Mutating a minibinder against a WXG100 family protein

The target is a WXG100 family type VII secretion target from Micrococcaceae: MAIWGADVEQLRTLGSKLQAGAGEIEQQRSNLSRVLDSTNWEGPDATHFRGEWSGTHTAALNQVIQALKDAGQKATKNANEQDQASR

The starting binder is: DKDRDEKEEKREEDREKIAEALIELVPQLDEIAVFARILNGIGDDNGEEADAEQEEEKEGASEKNYDIDDIRKSLTKFIERFKEKRRDPDVS

The predicted pose of the binder on its target:
């Protein structure tokens, strides 16, 4: 609001973009996990990366994905409420 | 030479698949980081949650919740390692 005024359409668009972006990241996370599972990449570097991916990076990405989905829903909800109030 | 070429070619193909998946993910993290910063500003202005939860949740976390930049830097470093490895097949 203070950043770009009270443009309800921009707030609604932001909410949609956040949810779409979270979905894309979710797909890419799943795609990388599938590629790691289906490839014959081995060795010390592979073992290290697979461990970091499945243990640390996947968990952090899941938290980001959920936060973006939640924030996008709140942005859309707030835009709808402002539109209703500003009739 | 031929036998080594076949095995190395398969390993390169697998590494390329991983690198391509990483290359697709990293730019999306950059966009998400920008959106997350904008969202934090909007959430603080609009949300009642900022009054109640902002102070309470920071007490326990050693980090802000999630750091997209740390994830991006870690993945980018792995992508660069894949691109540098084409000269040392035995090291990987």
């Amino acid at each position: 609001m203070a950043i770009w005024g009270a443009d309800v359409e921009q707030l609604r668009t932001l909410g949609s973009k956040l949810q779409a972006g979270a979905g894309e990241i979710e797909q890419q996370r799943s795609n990388l996990s599938r590629v790691l599972d289906s490839t014959n990449w081995e060795g010390p570097d592979a073992t290290h990366f697979r461990g970091e991916w499945s243990g640390t990076h996947t968990a952090a990405l899941n938290q980001v994905i959920q936060a973006l989905k939640d924030a996008g829903q709140k942005a859309t909800k707030n835009a709808n409420e402002q539109d209703q109030a500003s009739r | 030479d031929k036998d080594r070429d076949e095995k190395e070619e398969k390993r390169e193909e697998d590494r390329e698949k991983i690198a391509e998946a990483l290359i697709e993910l990293v730019p999306q993290l950059d966009e998400i980081a920008v959106f997350a910063r904008i969202l934090n500003g909007i959430g603080d202005d609009n949300g009642e949650e900022a009054d109640a939860e902002q102070e309470e949740e920071k007490e326990g976390a050693s980090e802000k919740n999630y750091d997209i930049d740390d994830i991006r830097k870690s993945l980018t470093k792995f992508i660069e390692r894949f691109k540098e490895k084409r000269r040392d097949p035995d090291v990987s």

All structures and effects described here are predictions from a model, untested by experiment.

Is the binder predicted to bind better or worse after changing glutamate 24 to aspartate, tyrosine 66 to serine, leucine 75 to isoleucine and phenylalanine 82 to serine?

Result: Worse, the model predicts. Neither this variant nor the starting binder settles into a reliable pose, so contacts cannot explain the decline. The starting binder remains the baseline.

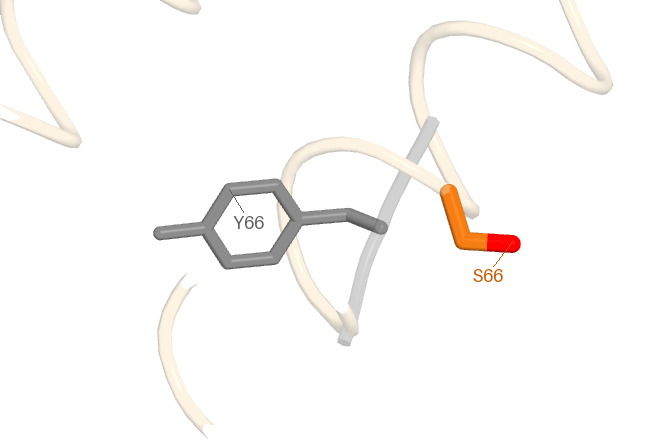
Tyrosine 66 to serine, with the old binder overlaid on the new pose and no target residue near enough to draw; close-ups show old side chains in gray, new ones in orange and target residues in blue. Dashes in these pictures mark polar contacts in a single prediction; only those that persist from model to model count as bonds in the text.

Would changing isoleucine 71 to threonine be expected to hurt how this binder sticks to the target?

Result: No, no real effect is predicted. This mutation makes a second-helix side chain smaller and more polar, but the binder's placement stays uncertain. The baseline stands.

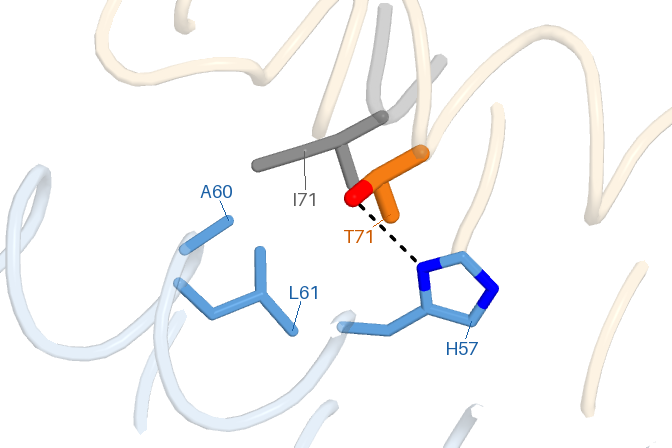
Isoleucine 71 to threonine, with target His57, Ala60 and Leu61.

Does changing glutamine 28 to lysine and lysine 64 to isoleucine improve modelled recognition of the target?

Result: Yes, predicted recognition improves, and a credible pose appears. On the binder's first helix, Lys28 forms a salt bridge with target Glu24 and rests against target Gln28. On its second, Ile64 meets target Ala67 and Leu68, a nonpolar patch that plausibly suits it better than a charged lysine. Either mutation could be responsible, and both enter the baseline.

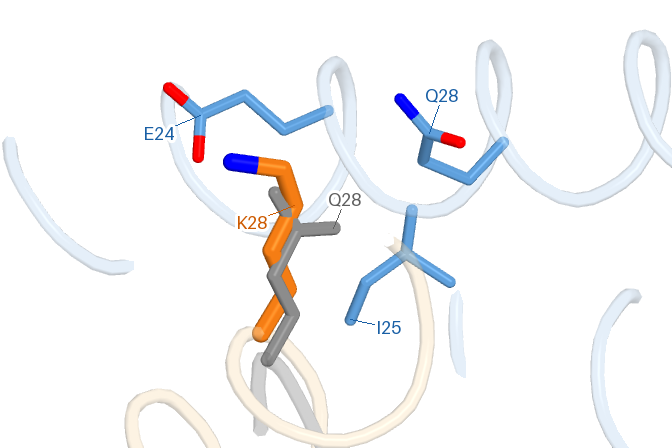
Glutamine 28 to lysine, with target Glu24, Ile25 and Gln28.

Does changing phenylalanine 78 to valine leave computed binding unchanged?

Result: No, predicted binding goes up. The smaller second-helix side chain still touches target Trp41 and Phe49 but no longer reaches His48. Contacts also shift along the binder's first helix, and they offer no clear reason for the gain. Val78 is carried forward.

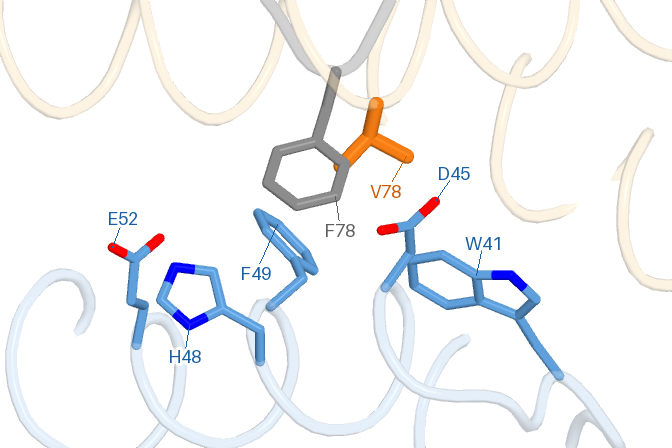
Phenylalanine 78 to valine, with target Trp41, His48 and Phe49.

Would the binder be expected to bind better or worse after changing aspartate 14 to tyrosine and valine 78 to tryptophan?

Result: Neither, it is predicted to be similar. On the first helix, Tyr14 covers more of the target's loop from Thr39 to Trp41 but loses the aspartate's hydrogen bond to the Asn40 backbone. Binder Trp78 leaves target Trp41, keeps Phe49, reaches Asp45 and His48, and hydrogen bonds to Glu52. Gains and losses may cancel, and neither mutation is kept.

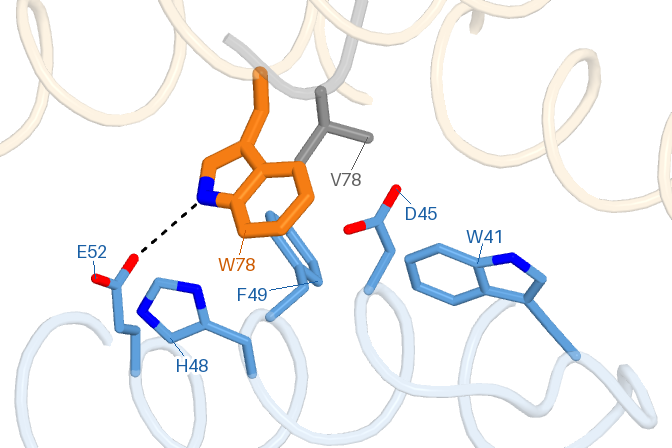
Valine 78 to tryptophan, with target Asp45, His48, Phe49 and Glu52.

Would changing isoleucine 42 to valine and leucine 75 to lysine be expected to hurt how this binder sticks?

Result: Yes, it is predicted to hurt badly, and the pose becomes unreliable. In the baseline, the binder's loop residue Ile42 only grazes target Ile3 and Leu14, while second-helix Leu75 lies against target Phe49. Burying a charge on that nonpolar surface is the likelier problem, though this pair alone cannot show it. Both mutations are dropped.

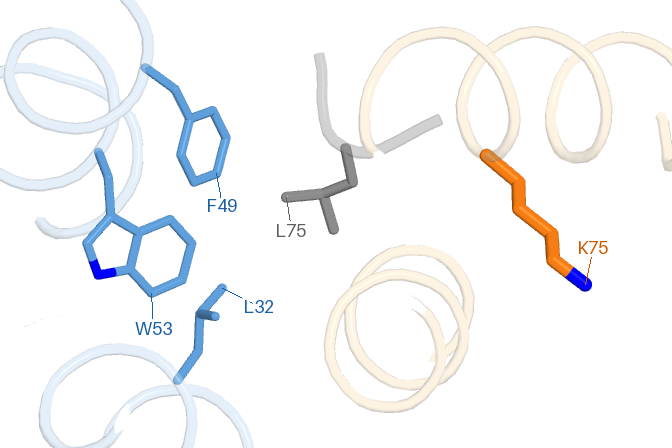
Leucine 75 to lysine, overlaid on the earlier design's pose, with target Leu32, Phe49 and Trp53.

Does changing glutamate 57 to leucine and valine 78 to arginine improve predicted recognition of the target?

Result: Yes, recognition improves in the model, and the pose shifts. Binder Glu57, on the second helix, has no lasting contact, whereas leucine there nestles against target Trp4, Lys74 and Ala75. Binder Arg78 gives up target Trp41 but keeps Phe49 and forms a salt bridge with Asp45. Arginine's long stem and charged tip can serve such a mixed surface. The pair joins the baseline and shares the credit.

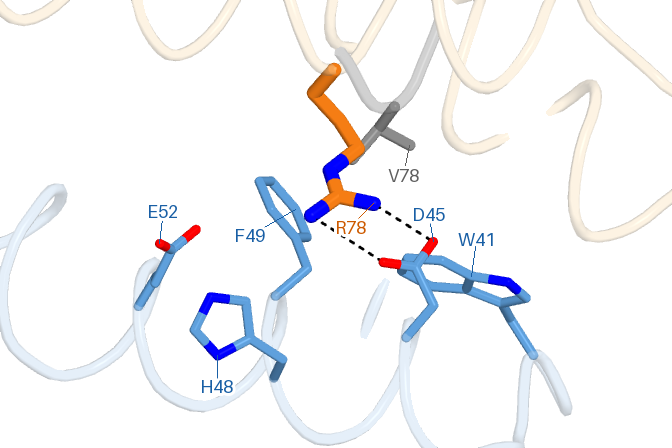
Valine 78 to arginine, with target Trp41, Asp45 and Phe49.

Does changing glutamate 6 to alanine leave modelled binding unchanged?

Result: Yes, predicted binding is about the same. Neither side chain at this early first-helix position keeps a contact with the target, which probably explains the indifference. Glu6 stays.

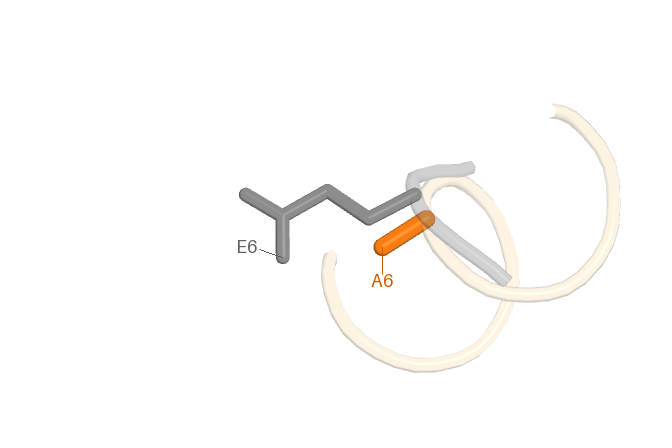
Glutamate 6 to alanine, with no target residue near enough to draw.

Is the binder predicted to bind better or worse after changing arginine 78 to leucine?

Result: Much worse, according to the prediction. Leucine still touches target Phe49 but cannot pair with Asp45. Binder Lys85 picks up a salt bridge to that aspartate without rescuing the variant. Uncharged residues at 78 are workable in the earlier pose, so it seems to be the shifted arrangement that relies on arginine. Arg78 stays.

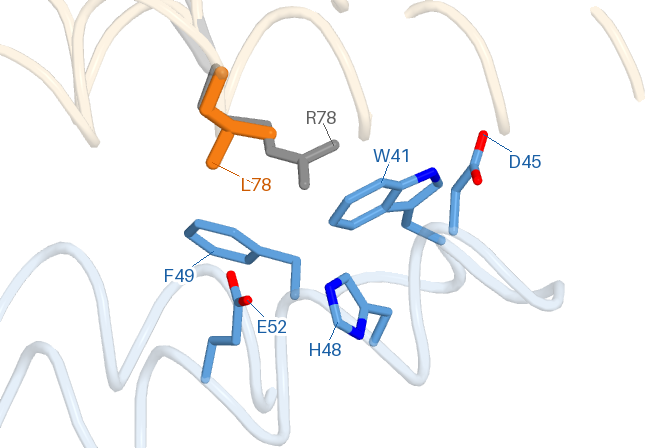
Arginine 78 to leucine, with target Asp45 and Phe49.

Would changing isoleucine 42 to valine and leucine 75 to phenylalanine be expected to hurt how this binder sticks?

Result: No, the model suggests no real effect. Binder Ile42 now lies against target Trp4, Gln10, Leu11 and Leu14, while the shorter valine only brushes Gln10 and Leu14. Binder Phe75 trades target Phe49 for Trp53 and His57, staying among aromatic rings. Since Val42 is tolerated here, Lys75 looks responsible for the earlier collapse, although the baseline has changed in between. Neither mutation is adopted.

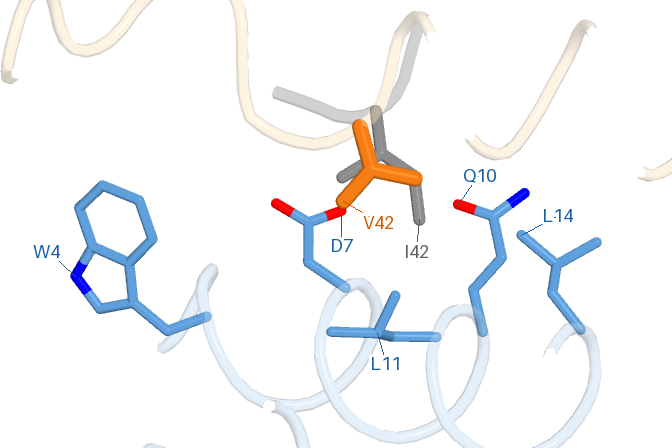
Isoleucine 42 to valine, with target Trp4, Gln10, Leu11 and Leu14.

Does changing leucine 29 to phenylalanine and phenylalanine 82 to tyrosine improve computed recognition of the target?

Result: No, predicted recognition worsens. On the first helix, Phe29 keeps the leucine's contact with target Ile25 and adds Leu61. On the second, Tyr82 loses the phenylalanine's contact with target Trp41. The added hydroxyl may fit poorly there, or the ring at 29 may crowd the helices. The baseline is unchanged.

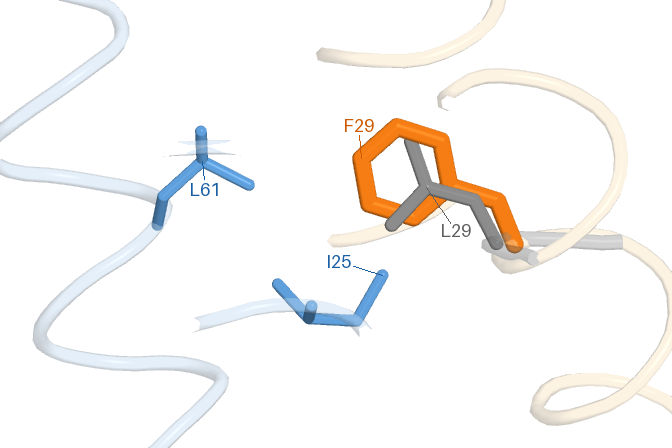
Leucine 29 to phenylalanine, with target Ile25 and Leu61.

Does changing glutamate 48 to aspartate and isoleucine 68 to phenylalanine leave predicted binding unchanged?

Result: No, binding is expected to go down. In the binder's loop, the shorter Asp48 loses the glutamate's contact with target Ile3. On the second helix, Phe68 keeps target Val64 and also reaches Ile25. The lost loop contact or excess bulk could be the cause, and both mutations are discarded.

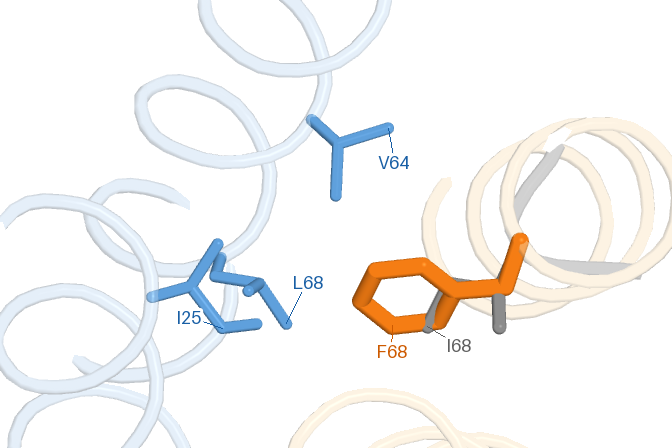
Isoleucine 68 to phenylalanine, with target Ile25, Val64 and Leu68.

Would the binder be expected to bind better or worse after changing isoleucine 18 to valine, phenylalanine 35 to aspartate, isoleucine 71 to leucine and lysine 85 to glutamine?

Result: Better, by prediction. On the first helix, Val18 keeps target Leu36 and Trp41 and adds Phe49. Binder Asp35 touches target Leu14 and Lys17 as the phenylalanine does, but brings a charge opposite to the lysine's. On the second helix, Leu71 adds target His57 to Ala60 and Leu61, and Gln85 hydrogen bonds to target Asp45 where the lysine has no stable partner.

The gain comes even though binder Lys28 loses its salt bridge with target Glu24. No single mutation can be credited, and all four enter the baseline.

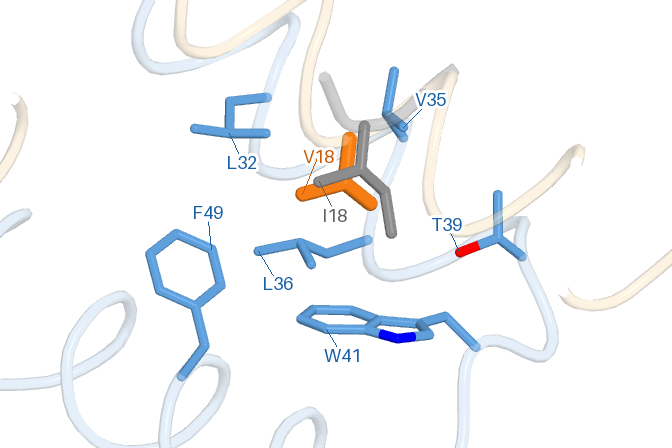
Isoleucine 18 to valine, with target Leu36, Trp41 and Phe49.

Would changing aspartate 14 to asparagine and asparagine 46 to tyrosine be expected to hurt how this binder sticks?

Result: No, predicted binding holds about level. Binder Asn14 preserves the contacts with target Thr39, Asn40 and Trp41, including the backbone hydrogen bond, so a negative charge seems unnecessary there. In the binder's loop, Tyr46 swaps a faint contact with target Trp4 for one with Gly5. The baseline stands.

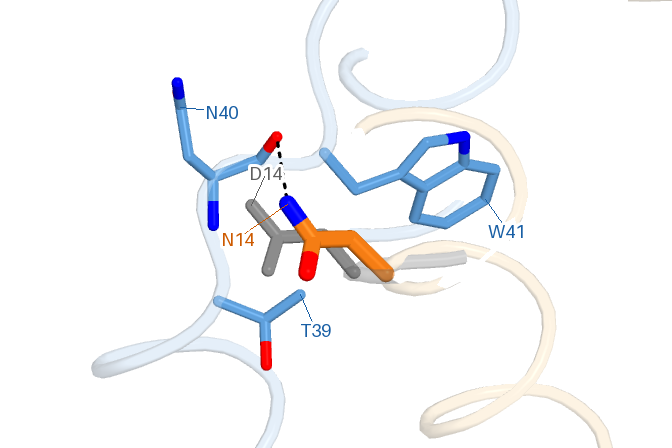
Aspartate 14 to asparagine, with target Thr39, Asn40 and Trp41.

Does changing isoleucine 32 to threonine, glutamate 49 to aspartate and glutamine 54 to isoleucine improve predicted recognition of the target?

Result: Yes, modelled recognition improves. The smaller Thr32, on the first helix, keeps target Ile25 and Leu68 but lets go of Gly21. Binder loop position 49 has no steady partner either way. On the second helix, Ile54 gives up the glutamine's contact with target Trp4 and only skims Leu11 and Asn78.

These contacts do not readily explain the gain, though a new hydrogen bond from binder Asn46 to target Asp7 may contribute. All three mutations are carried forward.

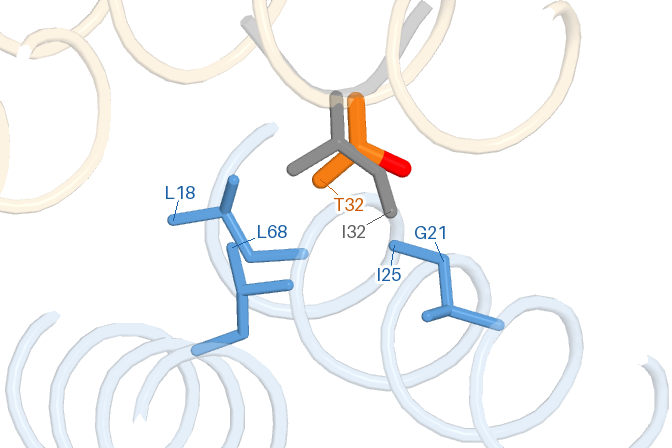
Isoleucine 32 to threonine, with target Gly21, Ile25 and Leu68.

Does changing lysine 17 to leucine leave computed binding unchanged?

Result: Yes, it is essentially unchanged in the model. Both side chains rest on target Thr39 from the binder's first helix, suggesting that this contact does not depend on charge. Lys17 stays.

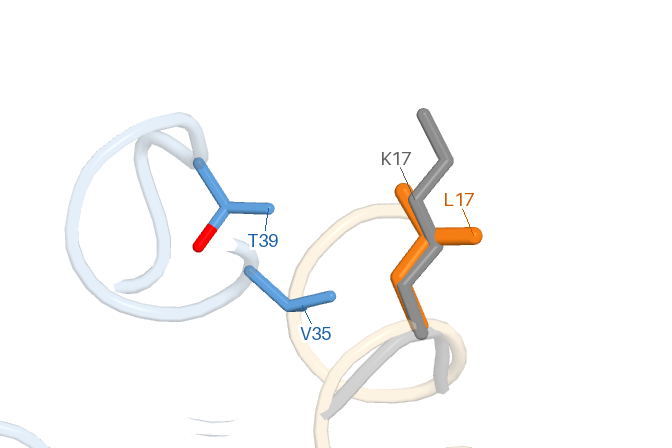
Lysine 17 to leucine, with target Val35 and Thr39.

Is the binder predicted to bind better or worse after changing lysine 17 to leucine and isoleucine 42 to leucine?

Result: Neither, predicted binding is similar. Binder Leu17 again meets target Thr39, and Leu42 reproduces the isoleucine's contacts with target Gln10 and Leu11, as might be expected of an isomer. The hydrogen bond from binder Asn46 to target Asp7 disappears at no evident cost, which argues against its importance. Neither mutation is kept.

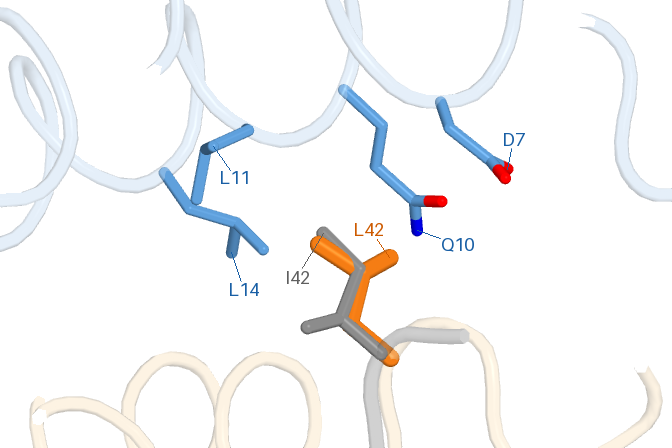
Isoleucine 42 to leucine, with target Asp7, Gln10, Leu11 and Leu14.

Would changing lysine 17 to leucine and isoleucine 38 to glutamate be expected to hurt how this binder sticks?

Result: No, little effect is predicted. Binder Leu17 still touches target Thr39. Late in the first helix, Glu38 keeps the isoleucine's contact with target Leu14, although binder Leu39 loses its own. The glutamate may lay its carbon stem on the leucine and leave its charge in water. The baseline stands.

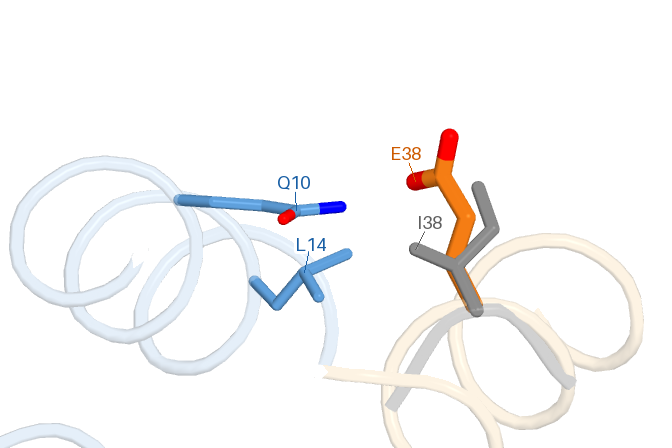
Isoleucine 38 to glutamate, with target Gln10 and Leu14.

The best design overall is the variant that introduces Thr32, Asp49 and Ile54. It has a confidently modelled interface and is predicted to bind far better than the starting binder.

Its sequence is: DKDRDEKEEKREEDREKVAEALIELVPKLDETAVDARILNGIGDDNGEDADAEIEELKEGASEINYDIDDLRKSLTKRIERFKEQRRDPDVS

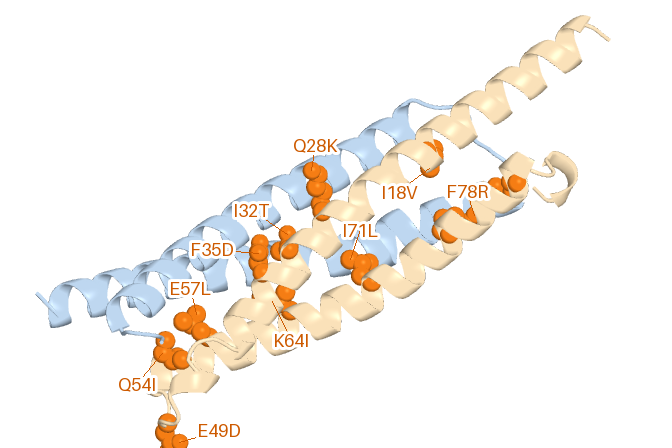
The final complex, with the target in pale blue, the binder in pale orange and side chains that differ from the start as orange spheres.

The predictions favor two binder helices laying mostly nonpolar side chains along the target's helices. Binder Val18 and Phe82 cover target Trp41, while Leu22, Leu25 and Leu29 meet target Leu32, Trp53 and Ile25, respectively. Binder Leu57, Ile64, Ile68 and Leu71 follow the target's surface from Ala75 back to His57. Medium-sized aliphatic residues suit most of this strip.

Among polar contacts, the clearest preference is for arginine at binder position 78, pairing with target Asp45 while resting on Phe49. Binder Arg81 and Gln85 also engage that aspartate, and binder Arg11 pairs with target Glu42. Aspartate or asparagine at binder position 14 can hydrogen bond to the target's Asn40 backbone. Binder positions 6, 17, 38 and 42 tolerate the substitutions tried.

The predictions argue against leucine in place of Arg78 and, by inference, against lysine at binder position 75, where leucine or phenylalanine fits. More tentatively, since each comes with other mutations, they discourage phenylalanine at binder positions 29 and 68 and the replacement of Phe82.